Q: How can a nanobody grip a site that mixes nonpolar helix surface with polar groups and charges of both signs? The target is an ABM domain-containing protein.

Target sequence: MSRVTFVSRMTVKEGREADFVRLCKQLTEKVHASEPDTLYYEFFRLREPRRYAVIESFASQEAEEAHMNSAALAELGPGIIDCLDGEYVREYLDPFEAP

Starting nanobody: EVQLVESGGGLVQAGGSLGLSCSASGLTLSSYATGWYRQAPGKQREFVARITTGGGTDYADTVKGRFTISRDNAKNTVYLQMNSLKPEDTAVYYCSSLVREMRFYWGQGTLVTVSS

A: It has to cover the nonpolar patches while giving partners to the polar groups it shields from water. Every structure here, and every verdict on whether a mutation helps, harms or spares binding, is computed rather than measured. Numbering runs sequentially along each chain, and each design is made from and compared with the best so far, the incumbent.

Q: What does Thr53Arg do in the binder's CDR2?

A: It brings a large predicted loss. Threonine rests against target Asn69 and hydrogen-bonds to it through both backbone and side chain. Arginine trades that for a salt bridge to target Glu65, apparently a poor substitute for a close polar fit.

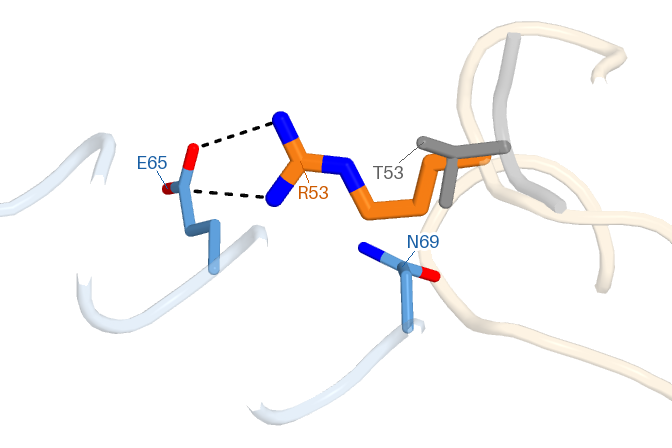
Thr53Arg beside target Glu65 and Asn69, with the old side chain gray, the new one orange and target residues blue. Each close-up shows one of several predicted models, with close polar atoms joined by dashes; a bond that most other predictions lack is treated as absent in the text.

Q: And Phe104Asn, in CDR3?

A: Predicted affinity decreases sharply. Phenylalanine lies across target Gly77, Pro78 and Ile81, a nonpolar stretch of helix. The variant cannot be placed reliably, so its contacts are unknown, but a small amide probably covers that surface poorly.

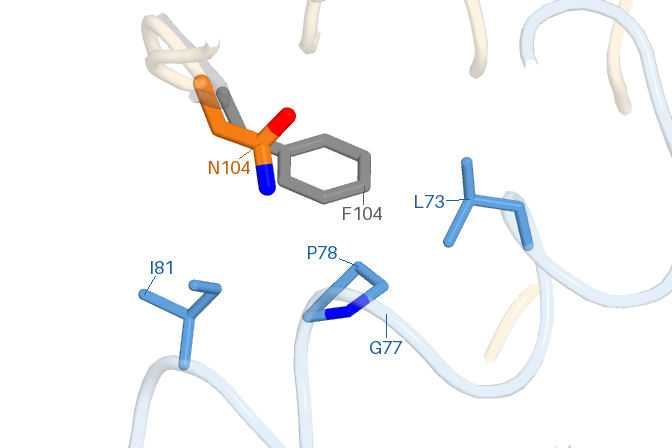
Phe104Asn laid onto the earlier pose, with target Leu73, Gly77, Pro78 and Ile81.

Q: What about reversing a CDR3 charge with Glu101Arg?

A: That is also a large predicted loss. The glutamate's backbone hydrogen-bonds to target Tyr88, while the variant has no dependable binding geometry. Arginine could make the same backbone bond, so that contact doesn't explain the result.

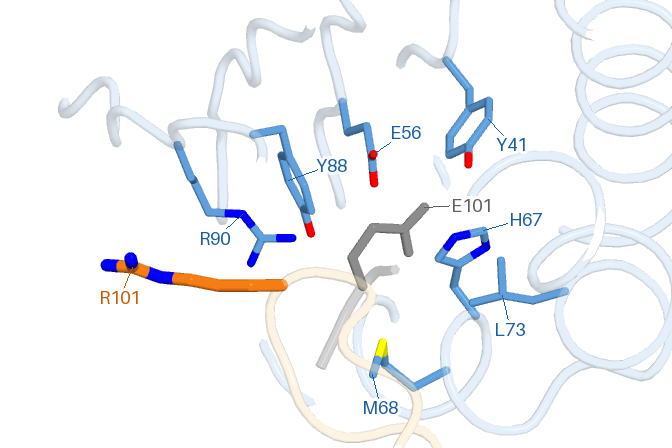
Glu101Arg laid onto the earlier pose, with target residues including Glu56, Tyr88 and Arg90.

Q: How does Arg50Trp fare in CDR2?

A: Predicted affinity increases, and this design becomes the incumbent. Tryptophan keeps arginine's hydrogen bond to the backbone of target Asn69 and its contact with Ala74, while letting go of Ser70 and Ala71. A rigid, neutral ring may supply that bond at a lower cost of burial. Binder Glu101 also loses its backbone bond to target Tyr88.

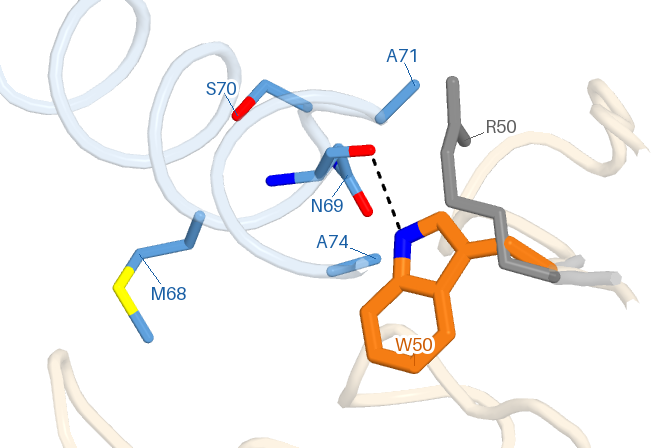
Arg50Trp with target Met68, Asn69, Ser70, Ala71 and Ala74.

Q: With Trp50 carried forward, what does Phe104Gln do?

A: It causes a large predicted loss. The ring that covers target Gly77, Pro78 and Ile81 is gone, and no trustworthy pose emerges. The longer amide seems no better suited than asparagine.

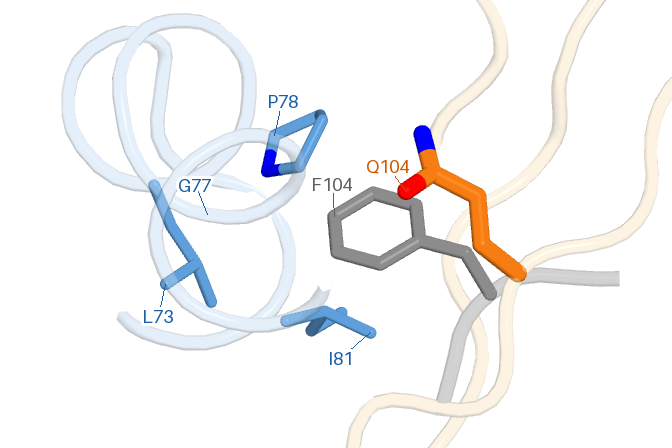
Phe104Gln with target Leu73, Gly77, Pro78 and Ile81.

Q: What about Leu98Phe, in CDR3?

A: Predicted affinity drops steeply. Both side chains touch target Met68 and Leu73, so the contacts give no explanation. The ring may simply fit this space less well.

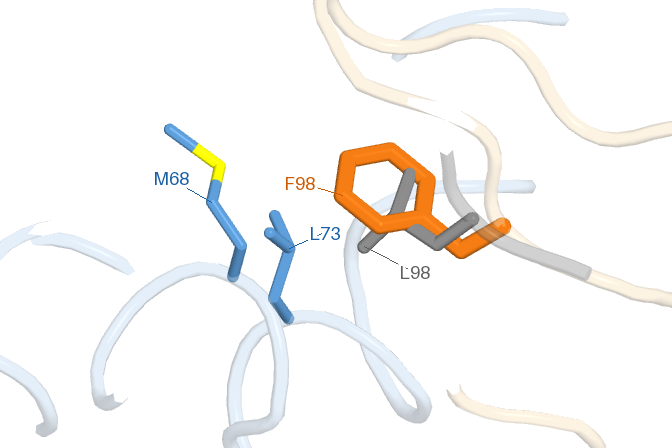
Leu98Phe with target Met68 and Leu73.

Q: And Thr52Ser + Met102Glu, spanning CDR2 and CDR3?

A: The pair gives a predicted loss. Serine, lacking threonine's methyl group, only grazes target Asn69. Methionine's contacts with target Gly77, Ile80, Ile81 and Tyr88 give way to a glutamate salt bridge with target Arg90. This design alone cannot separate the two effects.

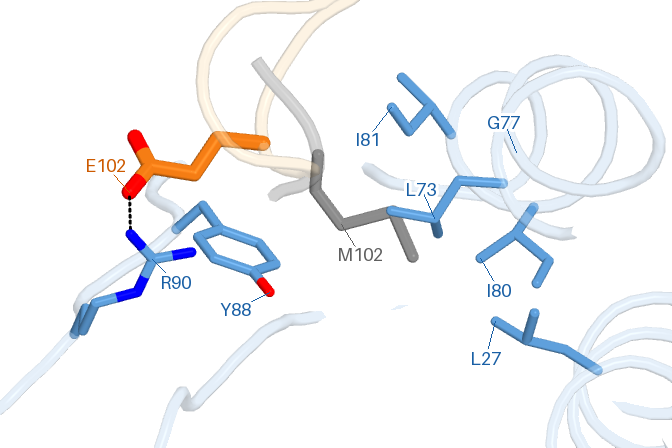
Met102Glu with target residues including Gly77, Ile80, Ile81, Tyr88 and Arg90.

Q: What comes of Arg103Tyr + Phe104Leu in CDR3?

A: A large predicted loss. Arginine only brushes target Ile81, and tyrosine finds no steady partner. Leucine keeps target Pro78 and Ile81 but misses Gly77. Despite new contacts elsewhere in CDR3, binder Arg45 loses its salt bridge to target Asp82, and binder Thr53 loses a hydrogen bond to target Asn69. Removing the ring may matter, though neither mutation is isolated.

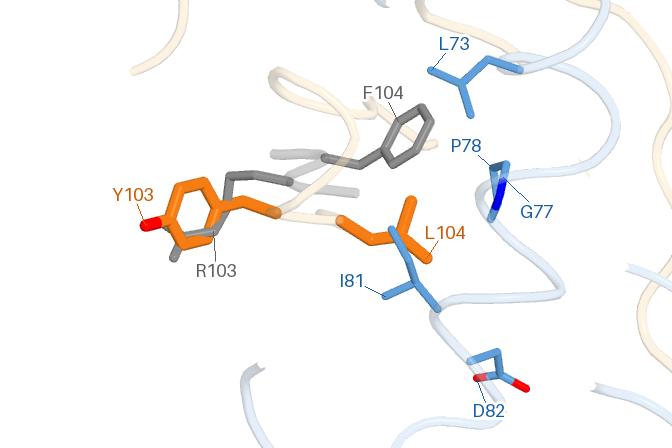
Arg103Tyr + Phe104Leu with target Leu73, Gly77, Pro78, Ile81 and Asp82.

Q: What does Glu101Ser do?

A: Predicted affinity is about unchanged, and the incumbent stays. In the incumbent, glutamate hydrogen-bonds to target Tyr41 and His67 and touches Leu73, but sits near the target's negative Glu56. Serine merely skims target Tyr88. Lost bonds and relieved repulsion may roughly cancel.

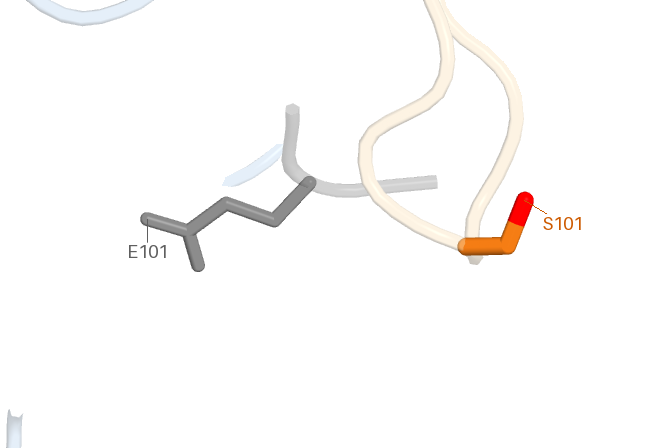
Glu101Ser, with the old binder laid onto the new pose and no target residue near enough to draw.

Q: How about Met102Glu + Arg103Gln?

A: This is a predicted gain, and both mutations join Trp50 in the incumbent. Glutamate gives up methionine's helix contacts, stays against target Tyr88 and forms a salt bridge with target Arg90. Glutamine, like arginine, hardly reaches target Ile81. The new charge pair is a plausible cause, but removing the neighbouring positive charge could also contribute.

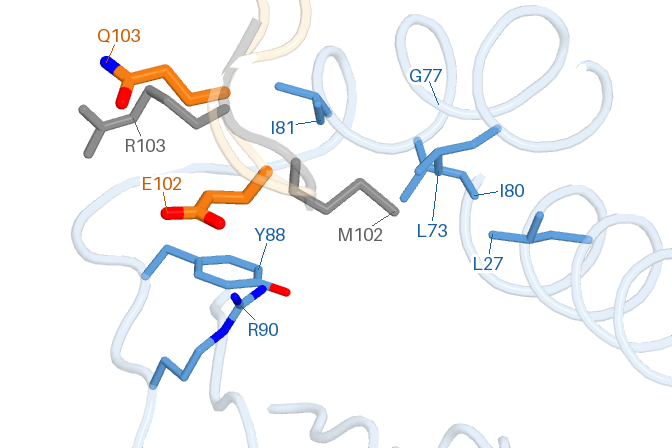
Met102Glu + Arg103Gln with target residues including Ile81, Tyr88 and Arg90.

Q: From there, what does Arg100Lys + Phe104Trp do in CDR3?

A: Predicted affinity holds about level, so neither is kept. Arginine barely meets target Met68, and lysine has no stable contact. Tryptophan covers target Gly77, Pro78 and Ile81 and adds Leu73, suggesting that this patch accepts another aromatic ring. Meanwhile binder Glu101 swaps its bonds to target Tyr41 and His67 for a backbone bond to Tyr88.

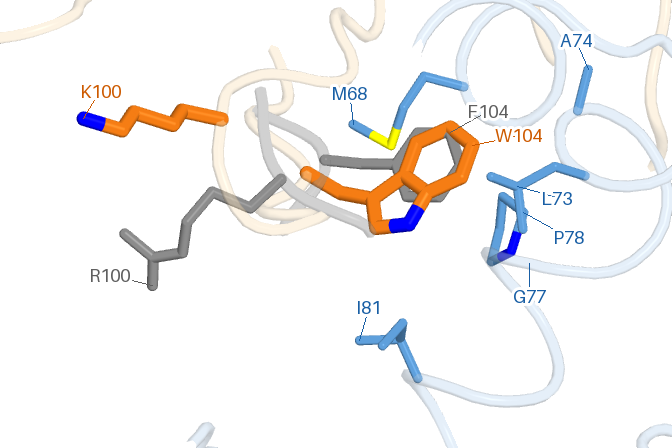
Arg100Lys + Phe104Trp with target Met68, Leu73, Ala74, Gly77, Pro78 and Ile81.

Q: What happens with Glu101Ser on this incumbent?

A: Here predicted affinity decreases. Binder Glu101 now has a salt bridge to target Arg90 as well as its bonds to Tyr41 and His67, whereas serine offers only a backbone bond to target Tyr88. Binder Glu102 also gains contacts with target His67 and Met68 but ends up near the like-charged Glu56. The lost bridge or the new repulsion could explain why a previously neutral mutation now carries a cost.

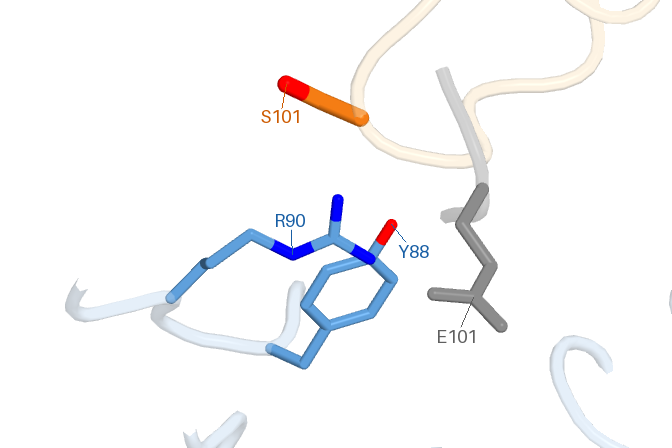
Glu101Ser, with the old binder laid onto the new pose, beside target Tyr88 and Arg90.

Q: And Trp50Arg + Glu102Phe?

A: The predicted loss is large. Arginine keeps the bond to the backbone of target Asn69 but touches Ala71 instead of Ala74. Phenylalanine nestles among target Leu27, Phe43, Leu73, Ile80, Ile81 and Tyr88, forfeiting the bridge to Arg90. That extensive packing apparently cannot offset losing both the tryptophan and the charge pair.

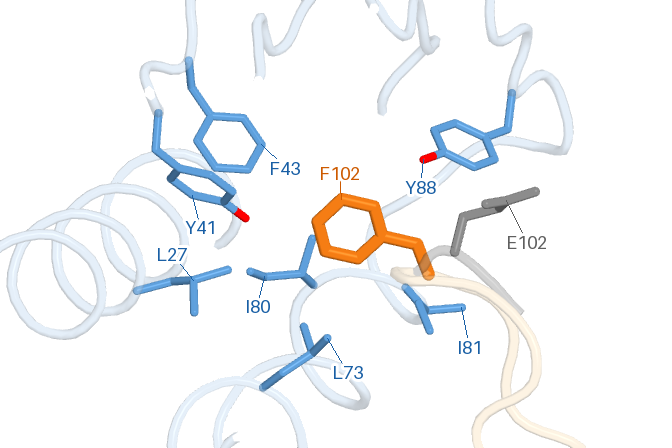
Glu102Phe with target residues including Leu27, Phe43, Ile80, Ile81 and Tyr88.

Q: What about Glu102Phe + Phe104Gln?

A: Predicted affinity falls a long way. Phenylalanine again exchanges the bridge to target Arg90 for a nonpolar pocket, while glutamine touches target Pro78 and Ile81 but not Gly77. Phe104Gln is damaging alone in an earlier design, so the blame need not lie with Glu102Phe.

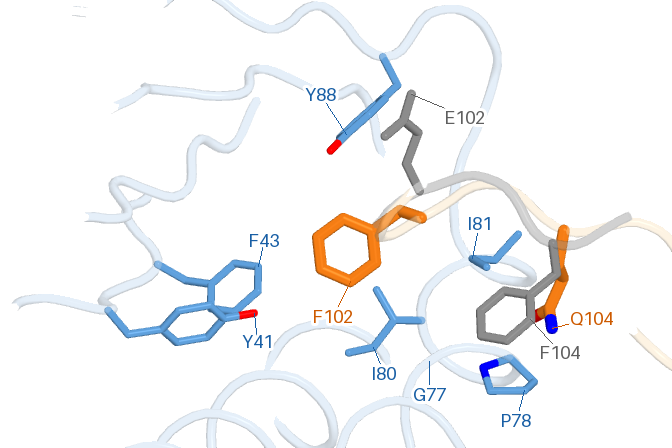
Glu102Phe + Phe104Gln with target residues including Phe43, Gly77, Pro78, Ile81 and Tyr88.

Q: What does Thr52Ser do by itself?

A: It produces a large predicted loss. Contact with target Asn69 becomes marginal, and binder Trp50 loses its hydrogen bond to that residue's backbone. Threonine's methyl group seems to brace this part of CDR2, which suggests that serine is also the liability in Thr52Ser + Met102Glu.

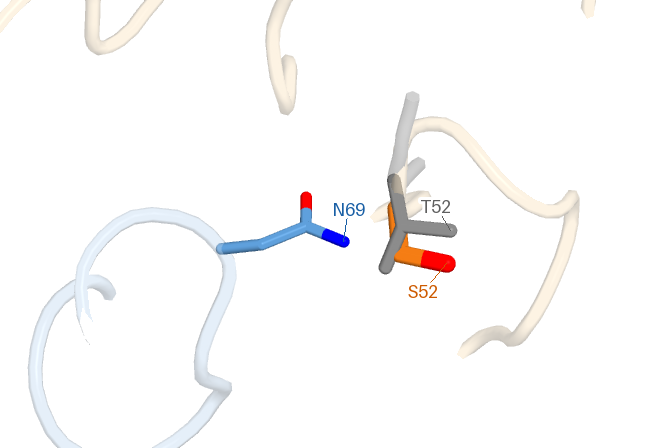
Thr52Ser with target Asn69.

Q: How does Ser31Met + Glu101Ser fare?

A: Predicted affinity decreases. Neither side chain at binder position 31, in CDR1, engages the target steadily. Serine at 101 again gives up target Tyr41, His67 and Arg90, while binder Glu102 leaves target Tyr88 and approaches Glu56. The result resembles Glu101Ser alone, with no sign of rescue by methionine.

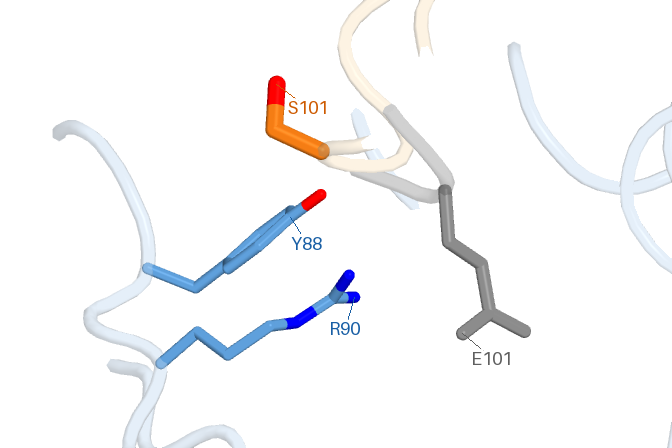
Glu101Ser near target Tyr88 and Arg90, with the old binder laid onto the new pose.

Q: And Leu98Tyr?

A: A large predicted loss follows. Tyrosine meets target Met68 and Leu73 as leucine does, but binder Glu101 loses its hydrogen bonds to target Tyr41 and His67. Taken with Leu98Phe, this suggests that an aromatic ring is too bulky or awkwardly shaped here.

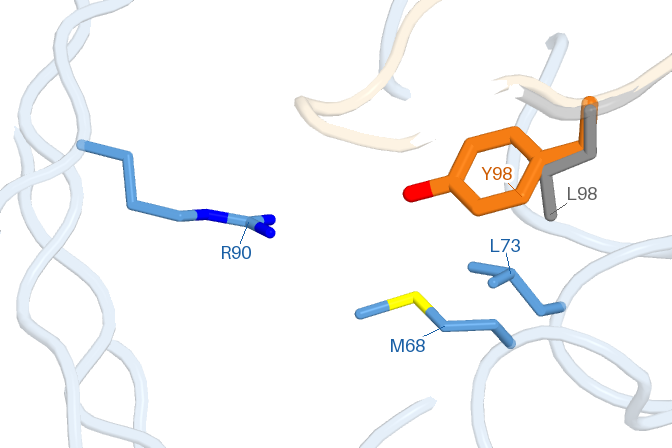
Leu98Tyr with target Met68, Leu73 and Arg90.

Q: Which design is best overall?

A: The one carrying Arg50Trp + Met102Glu + Arg103Gln. It shows a predicted gain over the start, and its interface is modelled with confidence.

Its sequence: EVQLVESGGGLVQAGGSLGLSCSASGLTLSSYATGWYRQAPGKQREFVAWITTGGGTDYADTVKGRFTISRDNAKNTVYLQMNSLKPEDTAVYYCSSLVREEQFYWGQGTLVTVSS

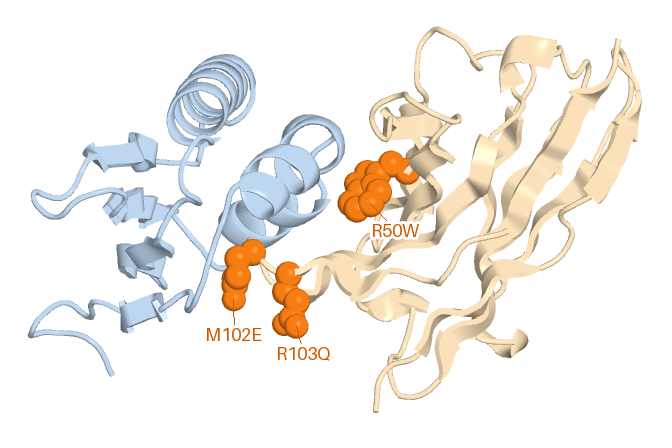
The whole final complex, with the target pale blue, the binder pale orange and side chains that differ from the start as orange spheres.

Q: What does this target want from a binder?

A: In CDR2, the predictions favor a close fit around target Asn69: Trp50 bonding to its backbone, Thr52 resting against it and Thr53 supplying hydrogen bonds. In CDR3, they favor leucine at 98 against target Met68 and Leu73, and an aromatic ring at 104 over target Gly77, Pro78 and Ile81. They also favor glutamates at 101 and 102 near target Arg90, though the gain with Glu102 appears only alongside Gln103. The binder's framework residues Tyr37, Arg45, Phe47 and Trp106 contact the target helix from Ala74 to Asp82, but no mutation tests them.

The predictions argue against arginine at binder positions 53 or 101, serine at 52, aromatic rings at 98 and amides at 104. Extra contacts alone do not ensure a predicted gain, and a mutation that is neutral in one design can become costly once its neighbours change.